# Shaping a minibinder for a DUF7793 protein from Saprospira

How does a small helical protein cover a surface that is greasy in one place and charged in the next? This site on a DUF7793 domain-containing protein from Saprospira sets a helix rich in leucine, isoleucine and phenylalanine beside hydrophobic strands, exposed backbone and basic side chains. A binder has to bury the carbon without stranding polar groups away from water.

The target: MEKQNYIKTPIAKAWPIAPGIIRVVYDEVITNPDDVHAHIDQLRQTFGEGLWLLSDLRQMKKTNQEVRSALSSGKIVAVGAAVIMGNGLSKIIGNLFLKFSKPKITTRIFTDEEKAIEWLKEQVVK

The starting binder, 87 residues in four helices: NELEEAFEEAREDIEELEDDEENEQVKKALRTLIEALRDKMKQGGFSADDFIKELEEVQSNSGPPVSEQIDQIVLLAYLLKAQAANQ

Folding the sequences together gives this model.
């Protein structure tokens, strides 16, 4: 009910949804790379490190190369992530990319928010 | 061989999605993307950066329904790349 540690960064809204799990809902248009750096710093300052993220990309529709590069260069604050995509097509290609990239943190892609949350809770208990 | 299996699964999953006017355009673009990625993989030396470049090329040749879907995928790819490179 009460939103403890709710923040609005330049590119997202973020708040805890369970112990060790932070929801991050990205904005529709994200085009300024300086905003990305501020976002990462605010997450770290507010929530610390060693967290599981519920990264919600469903509303995002427009980025650019500078923002993408800024995201790549940022320090990671998470040990794992569930990513919510807007549709099944995005999930399919995203899963293919996961098999190529093999990220060091545990990552899974969902289109269903409730399933993503259930999966995250299982990971945190482990 | 595992990557070949992954390409086949992706191809099949795309075809199992419901058809409508908007999905047809995206499905066509993603089929093209999957075949381009598979061809590049057979040439060897294919990386996560090459994957992202192919996504961006399909995006640049596409209108809003496809371009918006690809923006989400490219953002995901960059997030995953950051998480893999950690340090």
């Amino acid at each position: 009910m009460e939103k403890q540690n709710y923040i609005k960064t330049p590119i997202a809204k973020a708040w805890p949804i369970a112990p060790g799990i932070i929801r991050v809902v990205y904005d529709e248009v994200i085009t300024n790379p300086d905003d990305v750096h501020a976002h990462i710093d605010q997450l770290r300052q507010t929530f610390g490190e060693g967290l599981w993220l519920l990264s919600d990309l469903r509303q995002m529709k427009k980025t650019n190369q500078e923002v993408r590069s800024a995201l790549s260069s940022g320090k990671i604050v998470a040990v794992g992530a569930a990513v919510i995509m807007g549709n099944g097509l995005s999930k399919i290609i995203g899963n293919l990319f996961l098999k190529f990239s093999k990220p060091k943190i545990t990552t899974r892609i969902f289109t269903d928010e409730e399933k993503a949350i259930e999966w995250l809770k299982e990971q945190v208990v482990k | 061989n595992e990557l070949e299996e992954a390409f086949e699964e992706a191809r099949e999953d795309i075809e199992e999605l419901e058809d409508d006017e908007e999905n047809e355009q995206v499905k066509k673009a993603l089929r093209t993307l999957i075949e381009a990625l598979r061809d590049k993989m057979k040439q060897g030396g294919f990386s996560a950066d090459d994957f992202i470049k192919e996504l961006e090329e399909v995006q640049s040749n596409s209108g809003p329904p496809v371009s918006e879907q690809i923006d989400q995928i490219v953002l995901l790819a960059y997030l995953l790349k950051a998480q893999a490179a950690n340090q």

All structures here, and all calls on whether binding rises, falls or holds, come from computation rather than measurement. Each trial mutates the template, the best design so far, and is compared with it.

1. If L3H is applied to the binder, predicted binding stays about flat. Histidine in the first helix rests on the target's Phe100 as leucine does, suggesting that this contact tolerates a more polar partner. The template is unchanged.

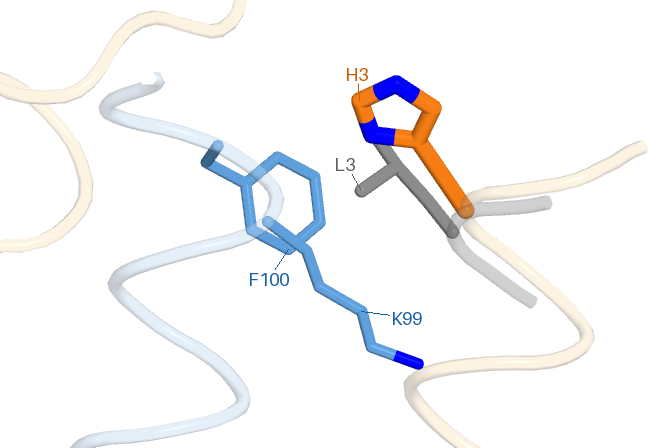
L3H near the target's Lys99 and Phe100, with the old side chain in gray, the new in orange and target residues in blue. The close-ups each come from a single predicted structure, whose polar contacts are dashed; the discussion ignores those that don't recur across predictions.

2. Y78V/L80F makes predicted binding weaker. In the fourth helix, valine cannot make Tyr78's hydrogen bond to the target's Gln65. Phe80 reaches the target's Val83 but gives up Leu80's contacts with Phe97 and Pro103. Either loss could be responsible, and neither mutation is kept.

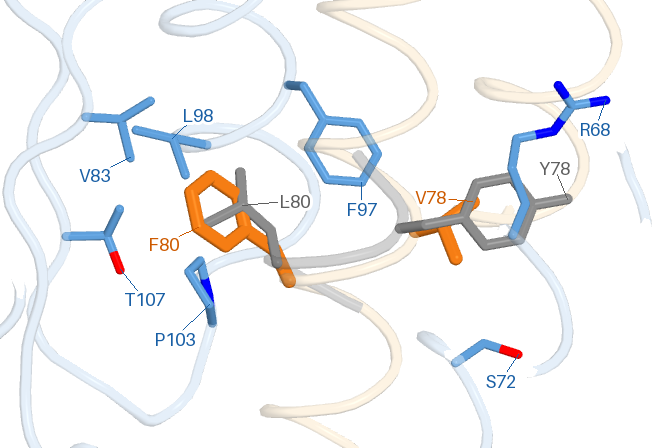
Y78V/L80F with target residues including Arg68, Val83, Phe97 and Pro103.

3. The modelled effect of I73M is roughly neutral. Methionine retains the fourth helix's contacts with the target's Ser90 and Ile93 and adds Leu89. Other packing slips, including binder Leu79 against target Leu71, which may cancel the benefit. Ile73 stays.

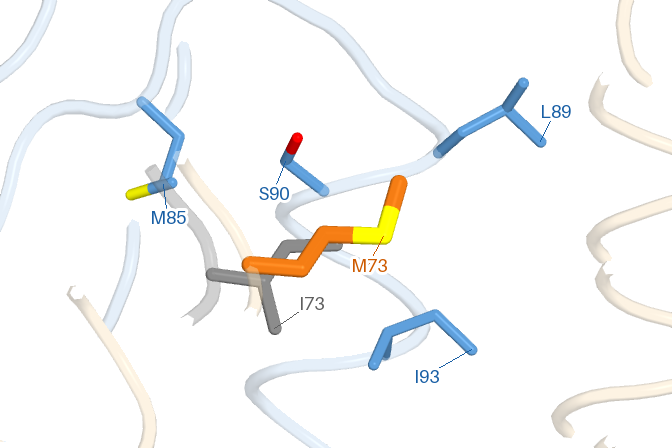
I73M beside the target's Leu89, Ser90 and Ile93.

4. Next is E68K, and the computed verdict is about even. The binder's Glu68 lies against the target's Lys61, whereas lysine finds no lasting partner. Since even a charge reversal is tolerated, this contact probably contributes little. The template stands.

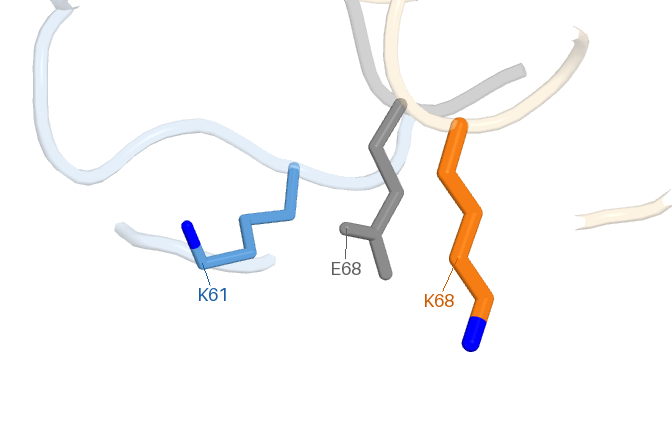
E68K and the target's Lys61.

5. With F46L/Q72W in place, the target is predicted to be held less well. Loop residue 46 still touches the target's Phe100. Gln72, in the fourth helix, hydrogen-bonds to the target backbone at Met60 and Gly86, but tryptophan keeps only the Met60 bond. Its rigid ring may bridge these loops poorly, though the mutations are not tested apart. Both are dropped.

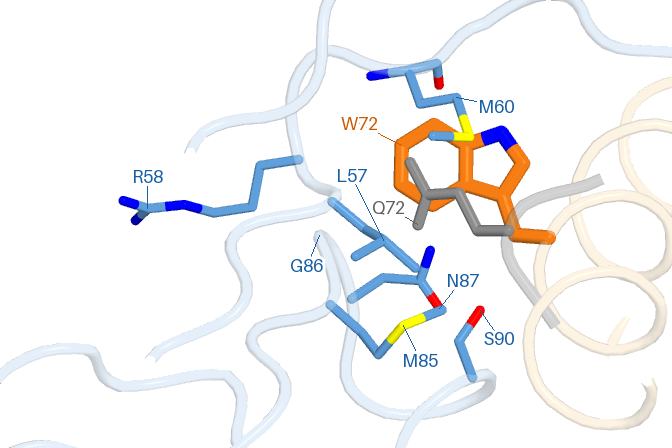
Q72W among target residues including Met60 and Gly86.

6. For the I14V/F51Y variant, the modelled interface binds worse. Shortening Ile14 in the first helix loses the target's Leu89. In the third helix, Tyr51 preserves phenylalanine's packing and adds hydrogen bonds to the target backbone at Ile93 and Phe97. These may not repay the cost of burying a hydroxyl, or the loss at position 14 may dominate. The pair is discarded.

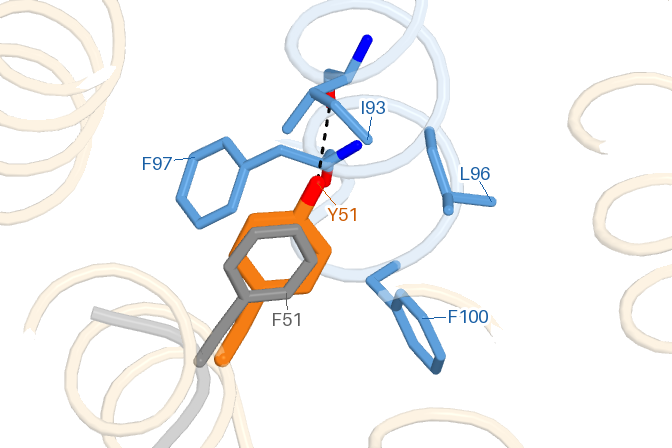
F51Y against the target's Ile93, Leu96, Phe97 and Phe100.

7. Apply E56Q/D71W, and predicted binding goes down. The binder's Glu56 and Asp71, on the third and fourth helices, both form salt bridges with the target's Arg68. Neither replacement holds a stable target contact, so leaving that arginine without its acidic partners is a plausible cause. Both acids stay.

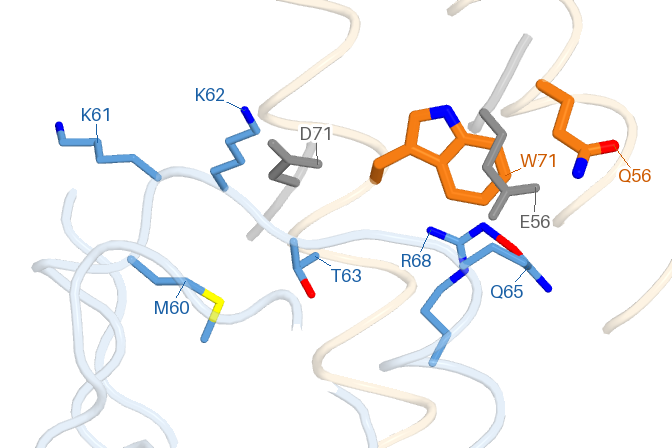
E56Q/D71W near target residues including Met60, Lys61 and Arg68.

8. L17V/A48M makes predicted binding stronger. Val17, in a loop, keeps the target's Leu89 while releasing Gly88 and Ile92. Met48, in the third helix, touches Phe97 as alanine does and extends to Ser101. That added coverage is an appealing explanation, but the credit cannot be divided. The pair enters the template.

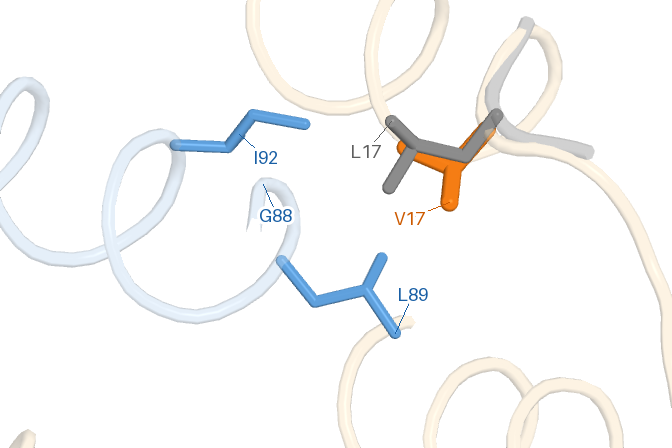
L17V beside the target's Gly88, Leu89 and Ile92.

9. The computed effect of A84S is close to neutral. Alanine, late in the fourth helix, only grazes the target's Lys104, while serine hydrogen-bonds to the backbone of Ser101. The new bond may simply replace one with water. Ala84 remains.

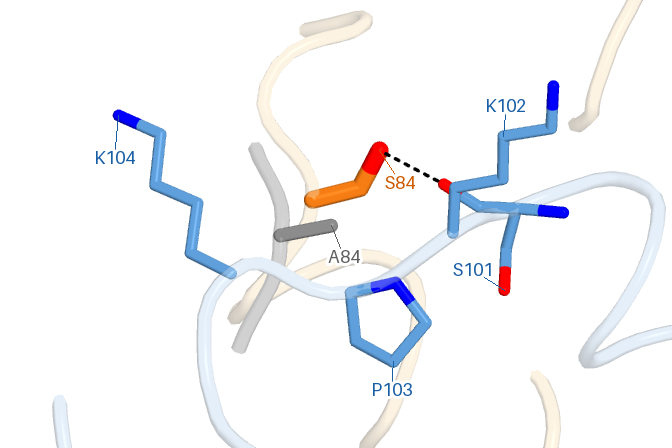
A84S near the target's Ser101 through Lys104.

10. F51Q/L79F comes next, and the predicted verdict is a loss. Glutamine puts a polar amide against the target's hydrophobic helix and loses Leu96. In the fourth helix, Phe79 leaves Leu79's partner, the target's Leu71, and merely brushes Ala81 and Ile105. Both changes appear to weaken packing, and neither is kept.

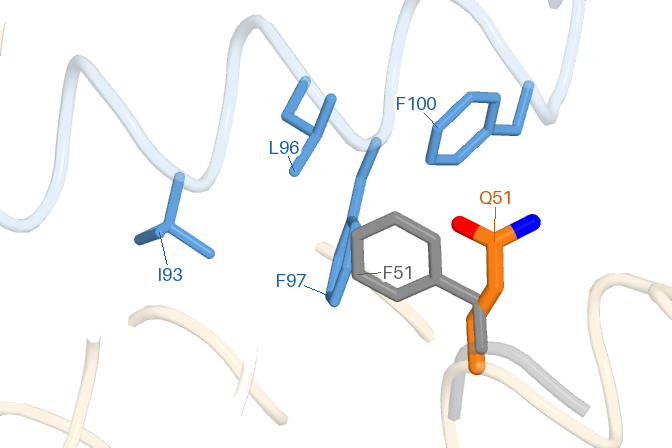
F51Q facing the target's Ile93, Leu96, Phe97 and Phe100.

11. With F51W/Y78E in place, predicted binding is far worse than the template's. Trp51 covers phenylalanine's partners plus the target's Ile93, although the neighboring binder residue Ile52 loses Phe97. Glu78 gives up the target's Gln65 and Ser72, and touches Arg68 without forming a salt bridge. Crowding at 51 or the missing tyrosine could explain the drop. Both are rejected.

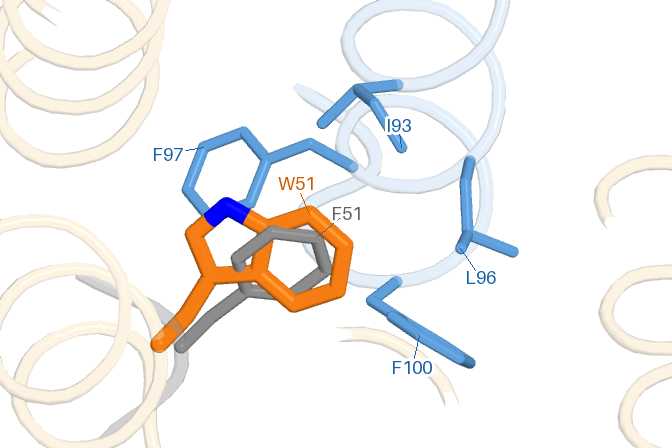
F51W against the target's Ile93, Leu96, Phe97 and Phe100.

12. For the F46V/V74L variant, the modelled interface binds far better. The partners stay the same: the target's Phe100 for Val46, and Arg68 for Leu74 in the fourth helix. The contacts therefore do not explain so large a gain. Leucine favors helices more than valine does and may fit arginine's carbon stem better, but that is inference, and Val46 could matter too. Both join the template.

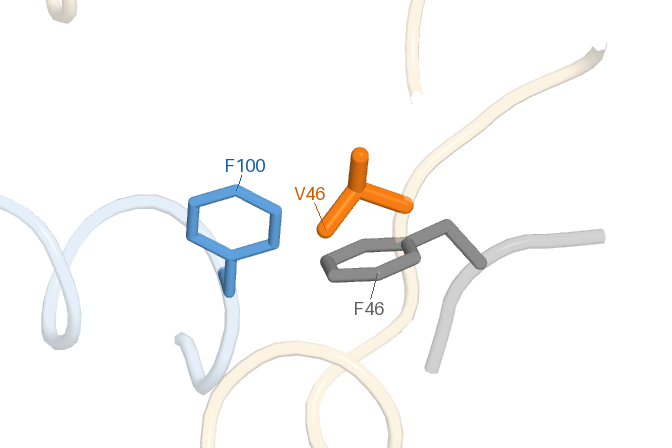
F46V and the target's Phe100.

13. If V26L is applied, predicted binding goes up. Both side chains reach from the second helix to the target's Leu89, and the longer leucine may cover it more snugly. Elsewhere, binder Ala84 gains contact with target Ser101, while binder Gln69 loses its hydrogen bond to Asn87. Leu26 is carried forward.

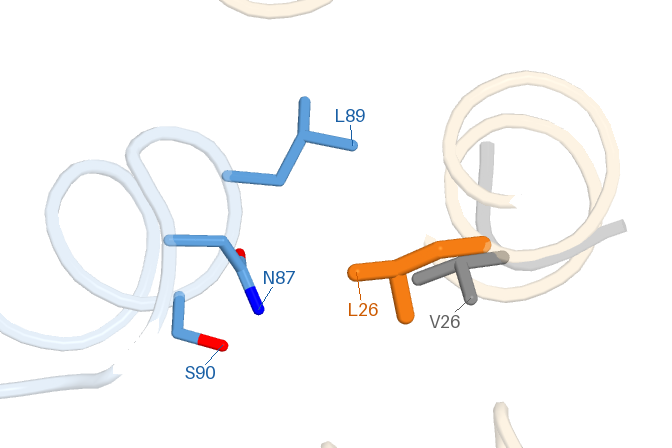
V26L near the target's Asn87, Leu89 and Ser90.

14. L3Y/L74E makes predicted binding much weaker. Tyr3 still meets the target's Phe100, and Glu74 even adds a salt bridge to Arg68. However, the binder's Asp71 loses its contact with Lys62 and its hydrogen bond to the Thr63 backbone. Another acid so close may disturb that arrangement, though Tyr3 could share the blame. The template holds.

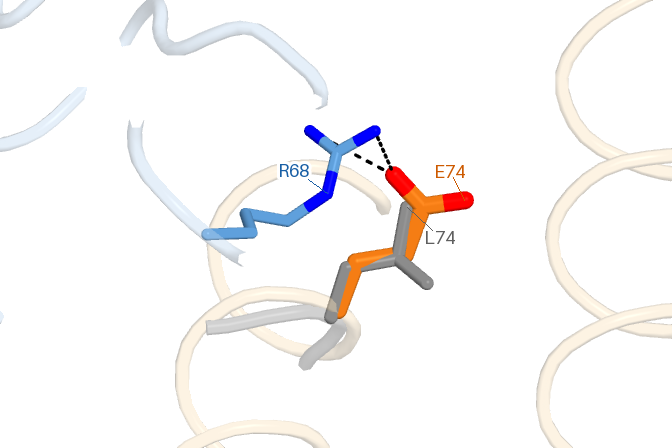
L74E and the target's Arg68.

15. The predicted effect of Q72L/L74I is strongly detrimental. In this template, Gln72 hydrogen-bonds to the target backbone at Leu57, Met60 and Gly86. Leucine packs on Met60 and Lys61 but cannot make those bonds. Ile74 still touches Arg68, although, like valine, it branches near the backbone and may fit less well. Neither is adopted.

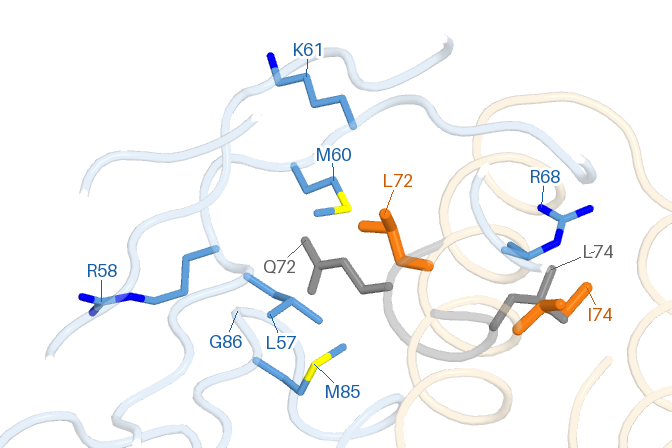
Q72L/L74I with target residues including Leu57, Met60, Arg68 and Gly86.

16. For F7Y/L76F, the computed verdict is a loss. Tyr7, in the first helix, retains the target's Leu96 and Phe100. Phe76, in the fourth, keeps Val83, Met85 and Ile109 and adds Gly94, Leu98 and Thr107. The wider contact does not explain the decline, though the ring may crowd this pocket or Tyr7's hydroxyl may be costly. Both are dropped.

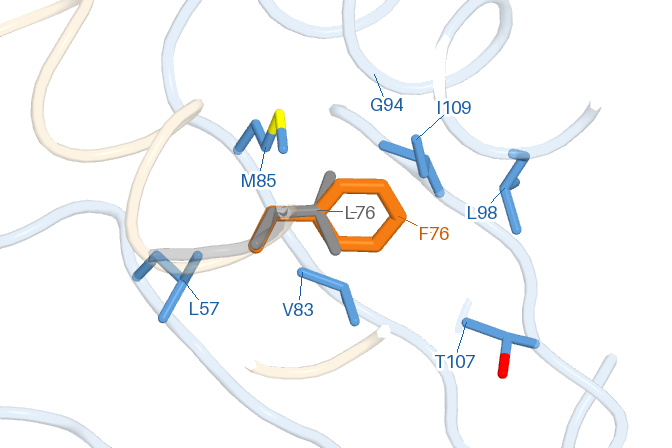
L76F among target residues including Val83, Met85, Leu98 and Ile109.

The best design is the template from trial 13. It carries L17V/V26L/F46V/A48M/V74L, has a confidently modelled interface, and is predicted to bind far better than the start.

Its sequence: NELEEAFEEAREDIEEVEDDEENEQLKKALRTLIEALRDKMKQGGVSMDDFIKELEEVQSNSGPPVSEQIDQILLLAYLLKAQAANQ

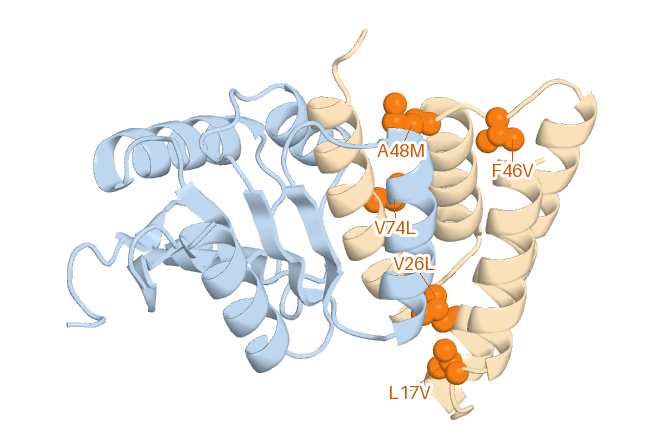
The final complex, with the target in pale blue, the binder in pale orange and side chains that differ from the start as orange spheres.

## What this target wants

The predictions favor a nonpolar cover for the target helix running from Leu89 to Phe100. On the binder, that means leucine at 26, methionine at 48 and phenylalanine at 51, with valines at 17 and 46. The binder's fourth helix supplies further leucines: Leu76 against the target's strands, Leu79 against Leu71, Leu80 against Phe97 and Leu98, and Leu74 against Arg68.

They also favor keeping particular polar groups on the binder: Gln72 for the target's loop backbone, Tyr78 for Gln65, and Glu56 and Asp71 for Arg68.

Variants that remove those groups, replace Phe51, put glutamate or isoleucine at 74, or put phenylalanine at 76, 79 or 80 all fare worse in the models. Each comes from a paired mutation, so the individual warnings are provisional. Binder positions 3, 68, 73 and 84 tolerate the single changes tried. An extra hydrogen bond or salt bridge is no guarantee of better predicted binding here, and the improvements all come from exchanging one nonpolar side chain for another.